Designing a nanobody against a Hymenobacter IPExxxVDY family protein

The binder covers a surface of β-strands and nearby loops on its target, an IPExxxVDY family protein from Hymenobacter, where a hydrophobic patch lies among acidic residues and histidines. Nothing here is measured in a laboratory: structures and outcomes alike are computed.

Target: MTNSIITFSAAYDDGLGIFDVTIRHRAIEAHMHFYGEPDAWNQFGKQLLSFPRSAVDCVTFEAGSNAQDQDFLILQAYCYNAGGHSALKVVVADNHNDPSRYRLEFSIPAEPASLNKLGRLLSGWQIENNSEIVWEAQVS

Starting nanobody: QVQLVESGGGLVRTGGSLRLSCAASGSTSRIAITKWYRQAPGLQREWIATILSNGRTTYASSVEGRFTGSRENEETVYLYLNNLEPEDTAVYYCEVLLFRESGRYWGQGTQVTVSS

Folding the sequences together gives this model.
């Protein structure tokens, strides 16, 4: 059994961030891309640095639109019990009609320190200088 | 009136190679992102590769090491399929997002058939 991995890729072009996310978890491989400000991932990363502030804390990143024929991504760090154990929730959807539709929803267990590390990687990411960040989830 | 033309599919024996191409015409905008998918009969569409405008590529584990995506120019992207296996038989699609445009464009697909 291998740890789950998320690869964050980016291109910077004329003030615009072009992003790709590839997620490998068990037998699931998911991907999503979006355009945004160059600091889109930095903002999410900064919020993860202090996660969790309480046992009900959550930190959410959302890209795309949950509308017909639109790609959609959620990454959400949350605590799943009163002891403060945590996970990263993943939602990826393409919102097409059947039979082409897919939607993936799952959680990647990850201890708070592992999510704080993701925060450090993302908050310091200068996409002009480095086009890829790799994060491997740690549960212990 | 953007037109997306996929080509390069065909019949090939196990272990063979093909080059697929994805070309956008009818627009002066450059390609920002190209994604390749495939769909075998009765299965969900499977993402297999992403090529960003700076040449960065990512691959699904099922094709990593065998398929290579490359950007030829601002209008054309290739996907090189090597060491093909019967399980690679599918219709291959590209999805193209043009720089600073909101629309996504899909081709009609190109059939790849790998015989044993």
């Amino acid at each position: 059994m291998t740890n789950s991995i998320i690869t964050f890729s980016a291109a910077y072009d004329d003030g615009l961030g072009i992003f790709d996310v590839t997620i490998r978890h068990r037998a699931i491989e998911a991907h999503m891309h979006f355009y945004g400000e160059p600091d889109a991932w930095n903002q999410f990363g900064k919020q993860l640095l202090s996660f969790p502030r309480s046992a009900v804390d959550c930190v959410t990143f959302e890209a795309g639109s949950n509308a017909q024929d639109q790609d959609f991504l959620i990454l959400q760090a949350y605590c799943y019990n009163a002891g403060g154990h945590s996970a990263l929730k993943v939602v990826v959807a393409d919102n097409h009609n059947d039979p082409s539709r897919y939607r993936l929803e799952f959680s990647i267990p990850a201890e708070p320190a592992s999510l704080n590390k993701l925060g450090r990687l993302l908050s310091g990411w200068q996409i002009e200088n480095n086009s890829e960040i790799v994060w491997e989830a740690q549960v212990s | 009136q953007v037109q997306l033309v996929e080509s390069g599919g065909g019949l090939v024996r196990t272990g063979g190679s093909l080059r697929l191409s994805c070309a956008a015409s009818g627009s002066t905008s450059r390609i920002a992102i190209t994604k390749w998918y495939r769909q075998a009969p009765g299965l969900q569409r499977e993402w297999i590769a992403t090529i960003l405008s700076n040449g960065r590529t990512t691959y699904a584990s099922s094709v990593e090491g065998r398929f290579t995506g490359s950007r030829e120019n601002e209008e054309t992207v290739y996907l090189y399929l090597n060491n093909l296996e019967p399980e690679d038989t599918a219709v291959y699609y590209c999805e193209v997002l043009l720089f600073r445009e909101s629309g996504r464009y899909w081709g009609q697909g190109t059939q790849v058939t790998v015989s044993s």

Numbering is sequential along each chain. Every mutation is made in the binder, on the baseline, meaning the best design so far.

1. What happens to binding with serine in place of Arg30 (CDR1), valine in place of Thr50 (CDR2) and histidine in place of Phe99 (CDR3)? Prediction: It likely falls sharply, and the baseline stays. Arg30 forms a salt bridge with target Asp13, Thr50 grazes target Asp20, and Phe99 rests on target Asp13, Leu16 and Ile18. The variant cannot be placed reliably, so the cause is unclear.

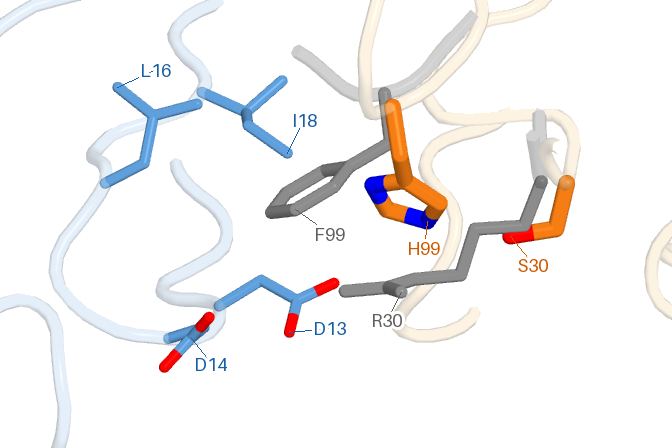
Histidine in place of Phe99 and serine in place of Arg30, overlaid on the earlier pose, with old side chains gray, new ones orange and target Asp13, Asp14, Leu16 and Ile18 blue. The close-ups each come from a single predicted structure, whose polar contacts are dashed; a bond that most other predictions lack is treated as absent in the text.

2. Good or bad for binding: histidine in place of Arg56 (CDR2)? Prediction: Very good, making this the baseline. Arginine's salt bridge with target Glu132 gives way to hydrogen bonds with target Ser9 and Glu132, and packing against both and Ser131. The compact ring probably fits this polar corner better.

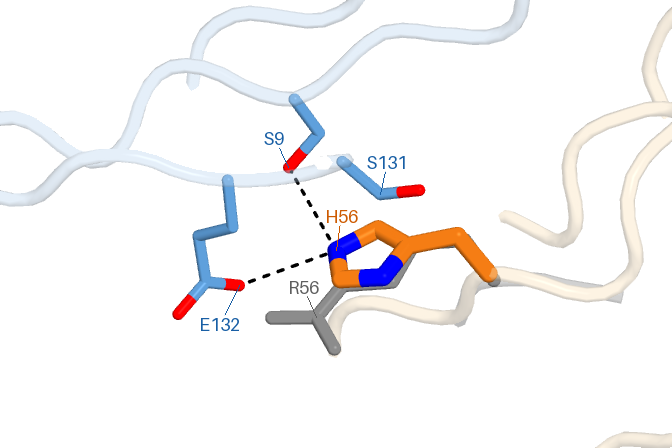
Histidine in place of Arg56, by target Ser9, Ser131 and Glu132.

3. Could you tell me whether affinity improves with lysine in place of Arg30, aspartate in place of Tyr59 (CDR2) and serine in place of Phe99? Prediction: Yes, it improves, and all three carry forward. Lys30 keeps the salt bridge with target Asp13, Asp59 keeps a backbone hydrogen bond to target Arg24, and Ser99 gives up most of the ring's packing. Binder Thr58 gains contacts with target Ser9 and Thr22, but the mutated residues' own contacts do not explain the improvement.

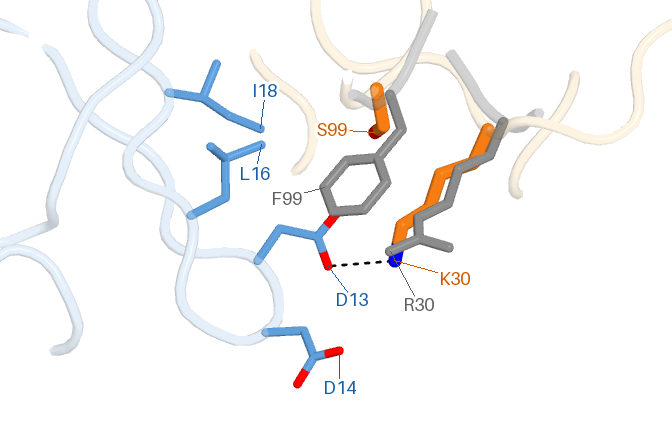
Serine in place of Phe99 and lysine in place of Arg30, by target Asp13, Leu16 and Ile18.

4. Is the variant with phenylalanine in place of Ser99 and arginine in place of Ser102 (CDR3) a stronger or weaker binder than the baseline? Prediction: Stronger, so both are kept. Where serine only grazes target Asp13, Phe99 covers target Ala11, Tyr12, Asp13, Leu16 and Ile18. Position 102, previously idle, now lies against target Tyr35 and pairs with target Asp69. Either hydrophobic burial or the added charge could be responsible.

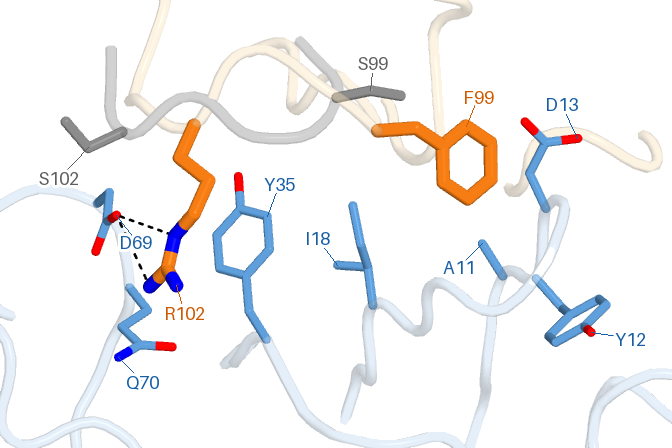
Phenylalanine in place of Ser99 and arginine in place of Ser102, by target Tyr12, Ile18, Tyr35 and Asp69.

5. Does arginine in place of Lys30 help, hurt or make no difference? Prediction: It hurts, so lysine stays. Both form a salt bridge with target Asp13, but only lysine also packs against it, suggesting that shape matters alongside charge.

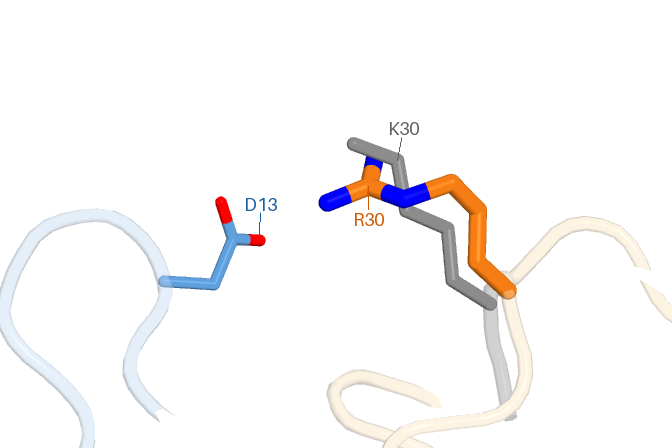
Arginine in place of Lys30, by target Asp13.

6. What happens to binding with tyrosine in place of Leu98, lysine in place of Arg100 and threonine in place of Arg104, all in CDR3? Prediction: It likely stays put, and so does the baseline. Tyr98 adds a backbone hydrogen bond to target Tyr35. Lys100 still touches target Leu16 but loses salt bridges with target Asp13 and Asp14, while Thr104 loses one with target Asp71. These bridges may be dispensable, or offset by the gains.

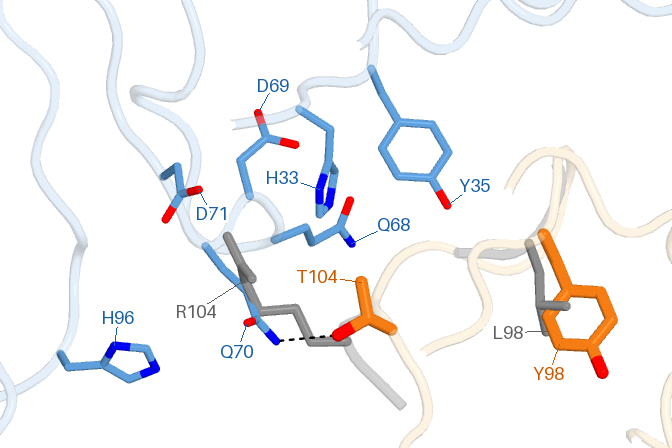
Threonine in place of Arg104 and tyrosine in place of Leu98, by target Tyr35, Gln68, Asp71 and His96.

7. Good or bad for binding: isoleucine in place of Lys35 (CDR1), arginine in place of Leu52 (CDR2) and tyrosine in place of Phe99? Prediction: Very bad, and none is kept. Ile35 cannot make lysine's salt bridges with target Asp20 and Asp71, and Tyr99 loses target Tyr12 and Leu16. Arg52 gains bridges with target Asp20 and Glu132, apparently without compensating. Losing Lys35 is a plausible cause, though it is not isolated.

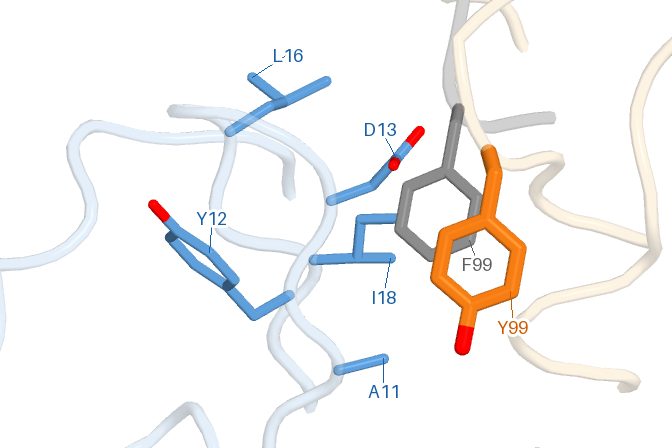
Tyrosine in place of Phe99, by target Ala11, Tyr12, Asp13, Leu16 and Ile18.

8. Could you tell me whether affinity improves with phenylalanine in place of Ile33 (CDR1) and valine in place of Leu97 (CDR3)? Prediction: No, it holds steady, and the baseline stands. Phe33 reaches beyond target Ile18 to Ala10, Ala11, Phe19 and Asp20, while Val97 keeps leucine's contacts with target Ile18 and His33. Packing lost elsewhere, including binder Phe99 against target Leu16, may cancel the gain.

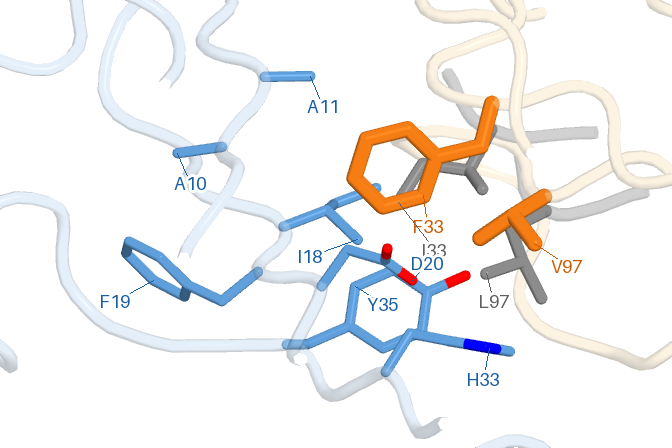
Phenylalanine in place of Ile33 and valine in place of Leu97, by target Ala11, Ile18, Phe19 and His33.

9. Is the binder stronger or weaker with phenylalanine in place of Ile33, tyrosine in place of Asp59 and valine in place of Leu97? Prediction: Stronger, and this becomes the baseline. Phe33 again spreads across the strands, and Val97 holds target Ile18 and His33. Only Tyr59 separates this from variant 8, yet its backbone bond to target Arg24 is unchanged, so its contacts leave the gain unexplained. Shedding a negative charge near an acidic surface may help.

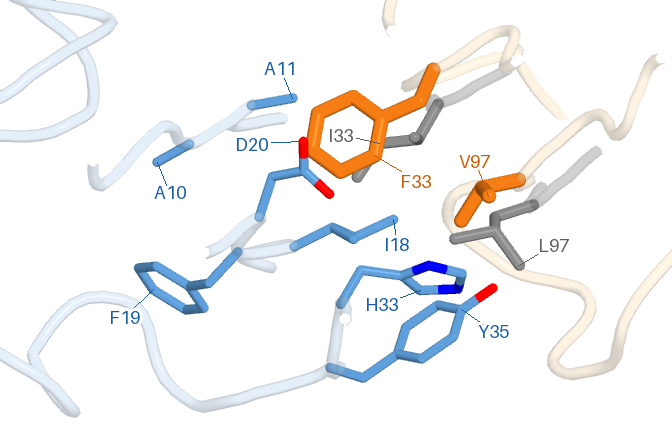
Phenylalanine in place of Ile33 and valine in place of Leu97, by target Ile18, Phe19, Asp20 and His33.

10. How would you rate proline in place of Ala32 (CDR1), leucine in place of Tyr59 and isoleucine in place of Phe99: helpful, harmful or neutral? Prediction: Harmful, so they are dropped. Pro32 still meets target Ile18, and Leu59 keeps the backbone bond to target Arg24. Ile99 trades target Ala11 for Leu16, and binder Lys30 loses target Asp13, which may contribute to the decline.

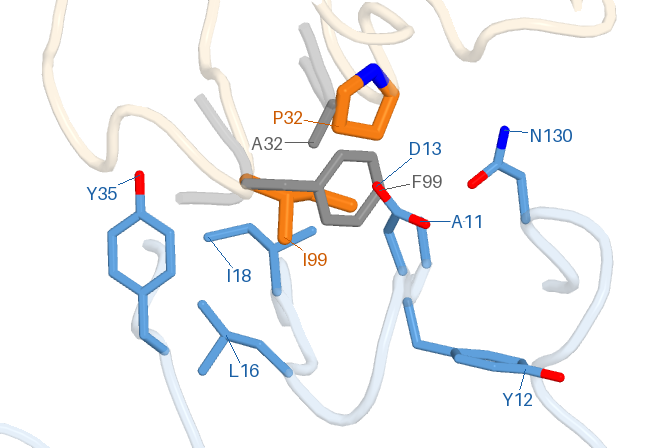
Isoleucine in place of Phe99 and proline in place of Ala32, by target Ala11, Asp13, Leu16 and Ile18.

11. What happens to binding with arginine in place of Phe33? Prediction: It likely drops steeply, so phenylalanine stays. The ring lies on target Ala11, Ile18, Phe19 and Asp20, whereas arginine engages target Asp13, Asp14 and Leu16 with the binder docked differently. A charged group probably suits the ring's largely nonpolar seat poorly.

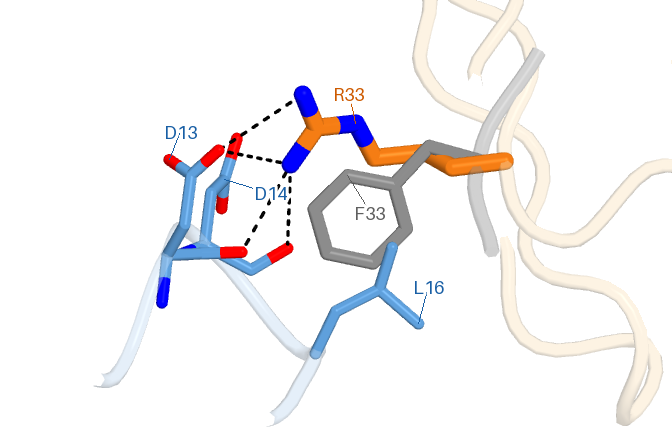
Arginine in place of Phe33, with the old binder overlaid on the new pose, by target Asp13, Asp14 and Leu16.

12. Good or bad for binding: tyrosine in place of Asn54 (CDR2) and methionine in place of Arg100? Prediction: Very bad, and neither is kept. Asn54 hydrogen-bonds to target Ser131, while Arg100 pairs with target Asp13 and bonds to the backbone there and at Asp14. No dependable structure emerges for the variant, so crowding at 54 and lost charge at 100 remain guesses.

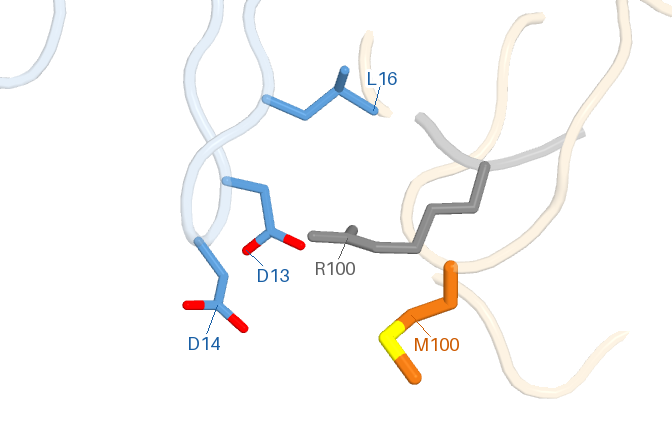
Methionine in place of Arg100, overlaid on the earlier pose, by target Asp13, Asp14 and Leu16.

13. Could you tell me whether affinity improves with isoleucine in place of Ala32, valine in place of Leu98 and valine in place of Arg102? Prediction: No, it drops greatly, and the baseline holds. Ile32 still touches target Ile18, but positions 98 and 102 both let go of target Tyr35, and the binder shifts. Added bulk at 32 or the lost CDR3 support could be responsible.

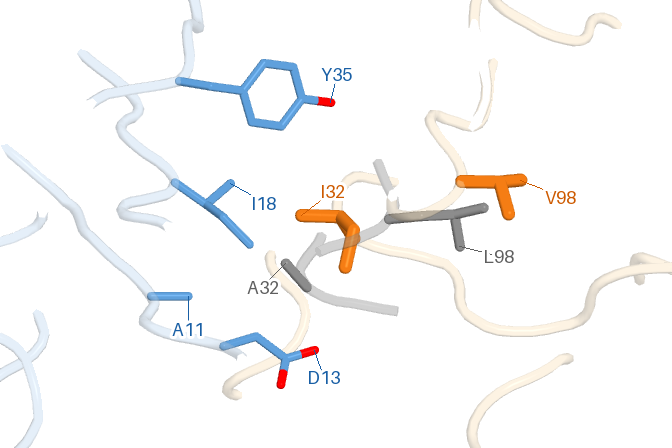
Isoleucine in place of Ala32 and valine in place of Leu98, by target Ile18 and Tyr35.

14. Is the binder stronger or weaker with isoleucine in place of Phe33? Prediction: Weaker, so the ring remains. Isoleucine keeps target Ile18 but misses Ala11, Phe19 and Asp20. This lone mutation suggests that broad aromatic coverage pays in this baseline, although variant 8 shows no net gain from it.

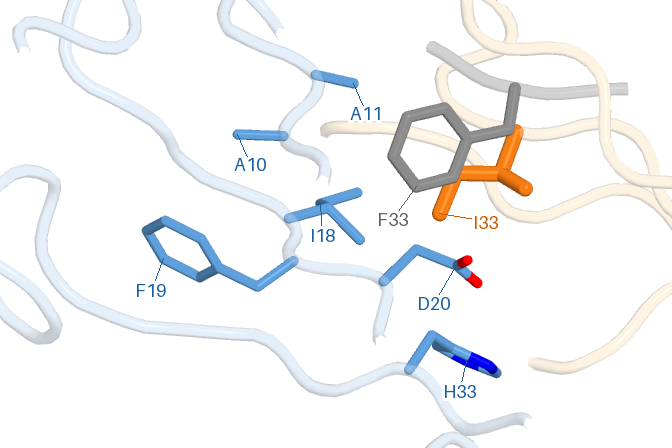
Isoleucine in place of Phe33, by target Ala11, Ile18, Phe19 and Asp20.

15. How would you rate histidine in place of Lys35, valine in place of Phe99 and serine in place of Arg104: helpful, harmful or neutral? Prediction: Very harmful, and none carries forward. His35 still bonds to target His33 but loses the salt bridge with target Asp20, and Val99 reaches only target Asp13. Arg104 has little contact to lose, so the other two mutations seem likelier causes.

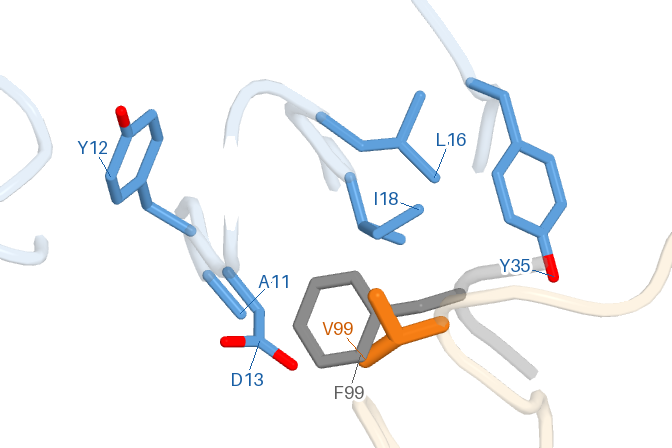
Valine in place of Phe99, by target Ala11, Tyr12, Asp13 and Ile18.

16. What happens to binding with histidine in place of Lys30, tyrosine in place of Phe33 and tyrosine in place of His56? Prediction: It likely falls a long way, leaving the baseline unchanged. His30 loses the salt bridge with target Asp13. Tyr33 bonds to the backbone of target Ala11 and Ile18 but leaves Phe19, while Tyr56 retains target Glu132. The lost charge or a hydroxyl in a nonpolar seat may be costly.

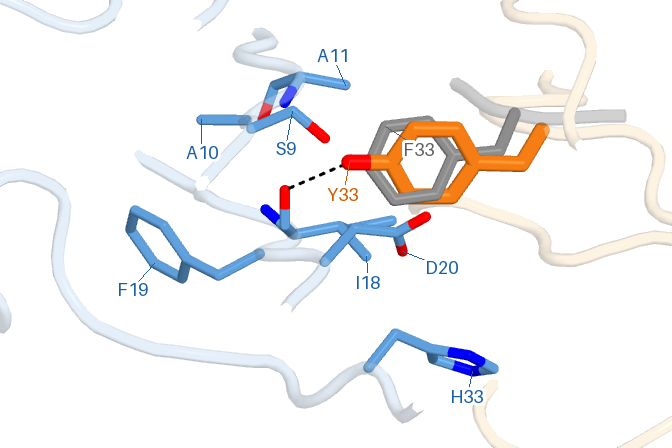
Tyrosine in place of Phe33, by target Ala11, Ile18, Phe19 and Asp20.

The best design overall is variant 9, predicted to bind far better than the start, from which it differs by Lys30, Phe33, His56, Val97 and Arg102.

Final nanobody: QVQLVESGGGLVRTGGSLRLSCAASGSTSKIAFTKWYRQAPGLQREWIATILSNGHTTYASSVEGRFTGSRENEETVYLYLNNLEPEDTAVYYCEVVLFRERGRYWGQGTQVTVSS

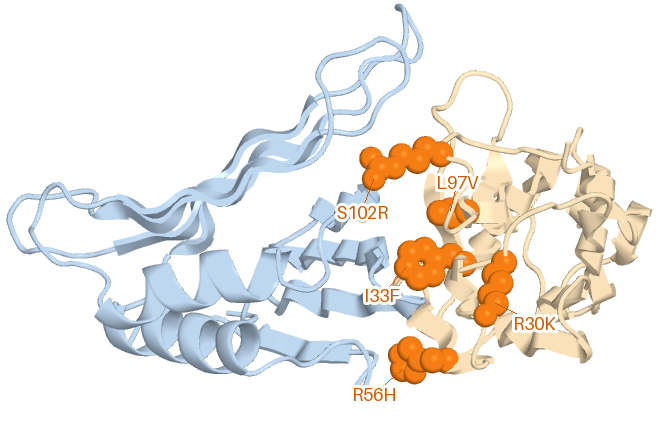
The final complex, with the target pale blue, the binder pale orange and side chains that differ from the start as orange spheres.

The predictions favor aromatic cover for the patch around target Ala11 and Ile18, bordered by partners for the target's acids. Single mutations support phenylalanine at binder position 33, lysine at 30 against target Asp13, and histidine at 56 against target Glu132. Combined mutations point less firmly to binder Phe99 on the patch, Lys35 by target Asp20, Tyr59, a positive residue at 100, and Arg102 against target Tyr35. Above all, the predictions disfavor arginine at binder position 33. Variants that replace Lys35, remove the charge at 30, or enlarge Ala32 or Asn54 also fare poorly, though always alongside other mutations.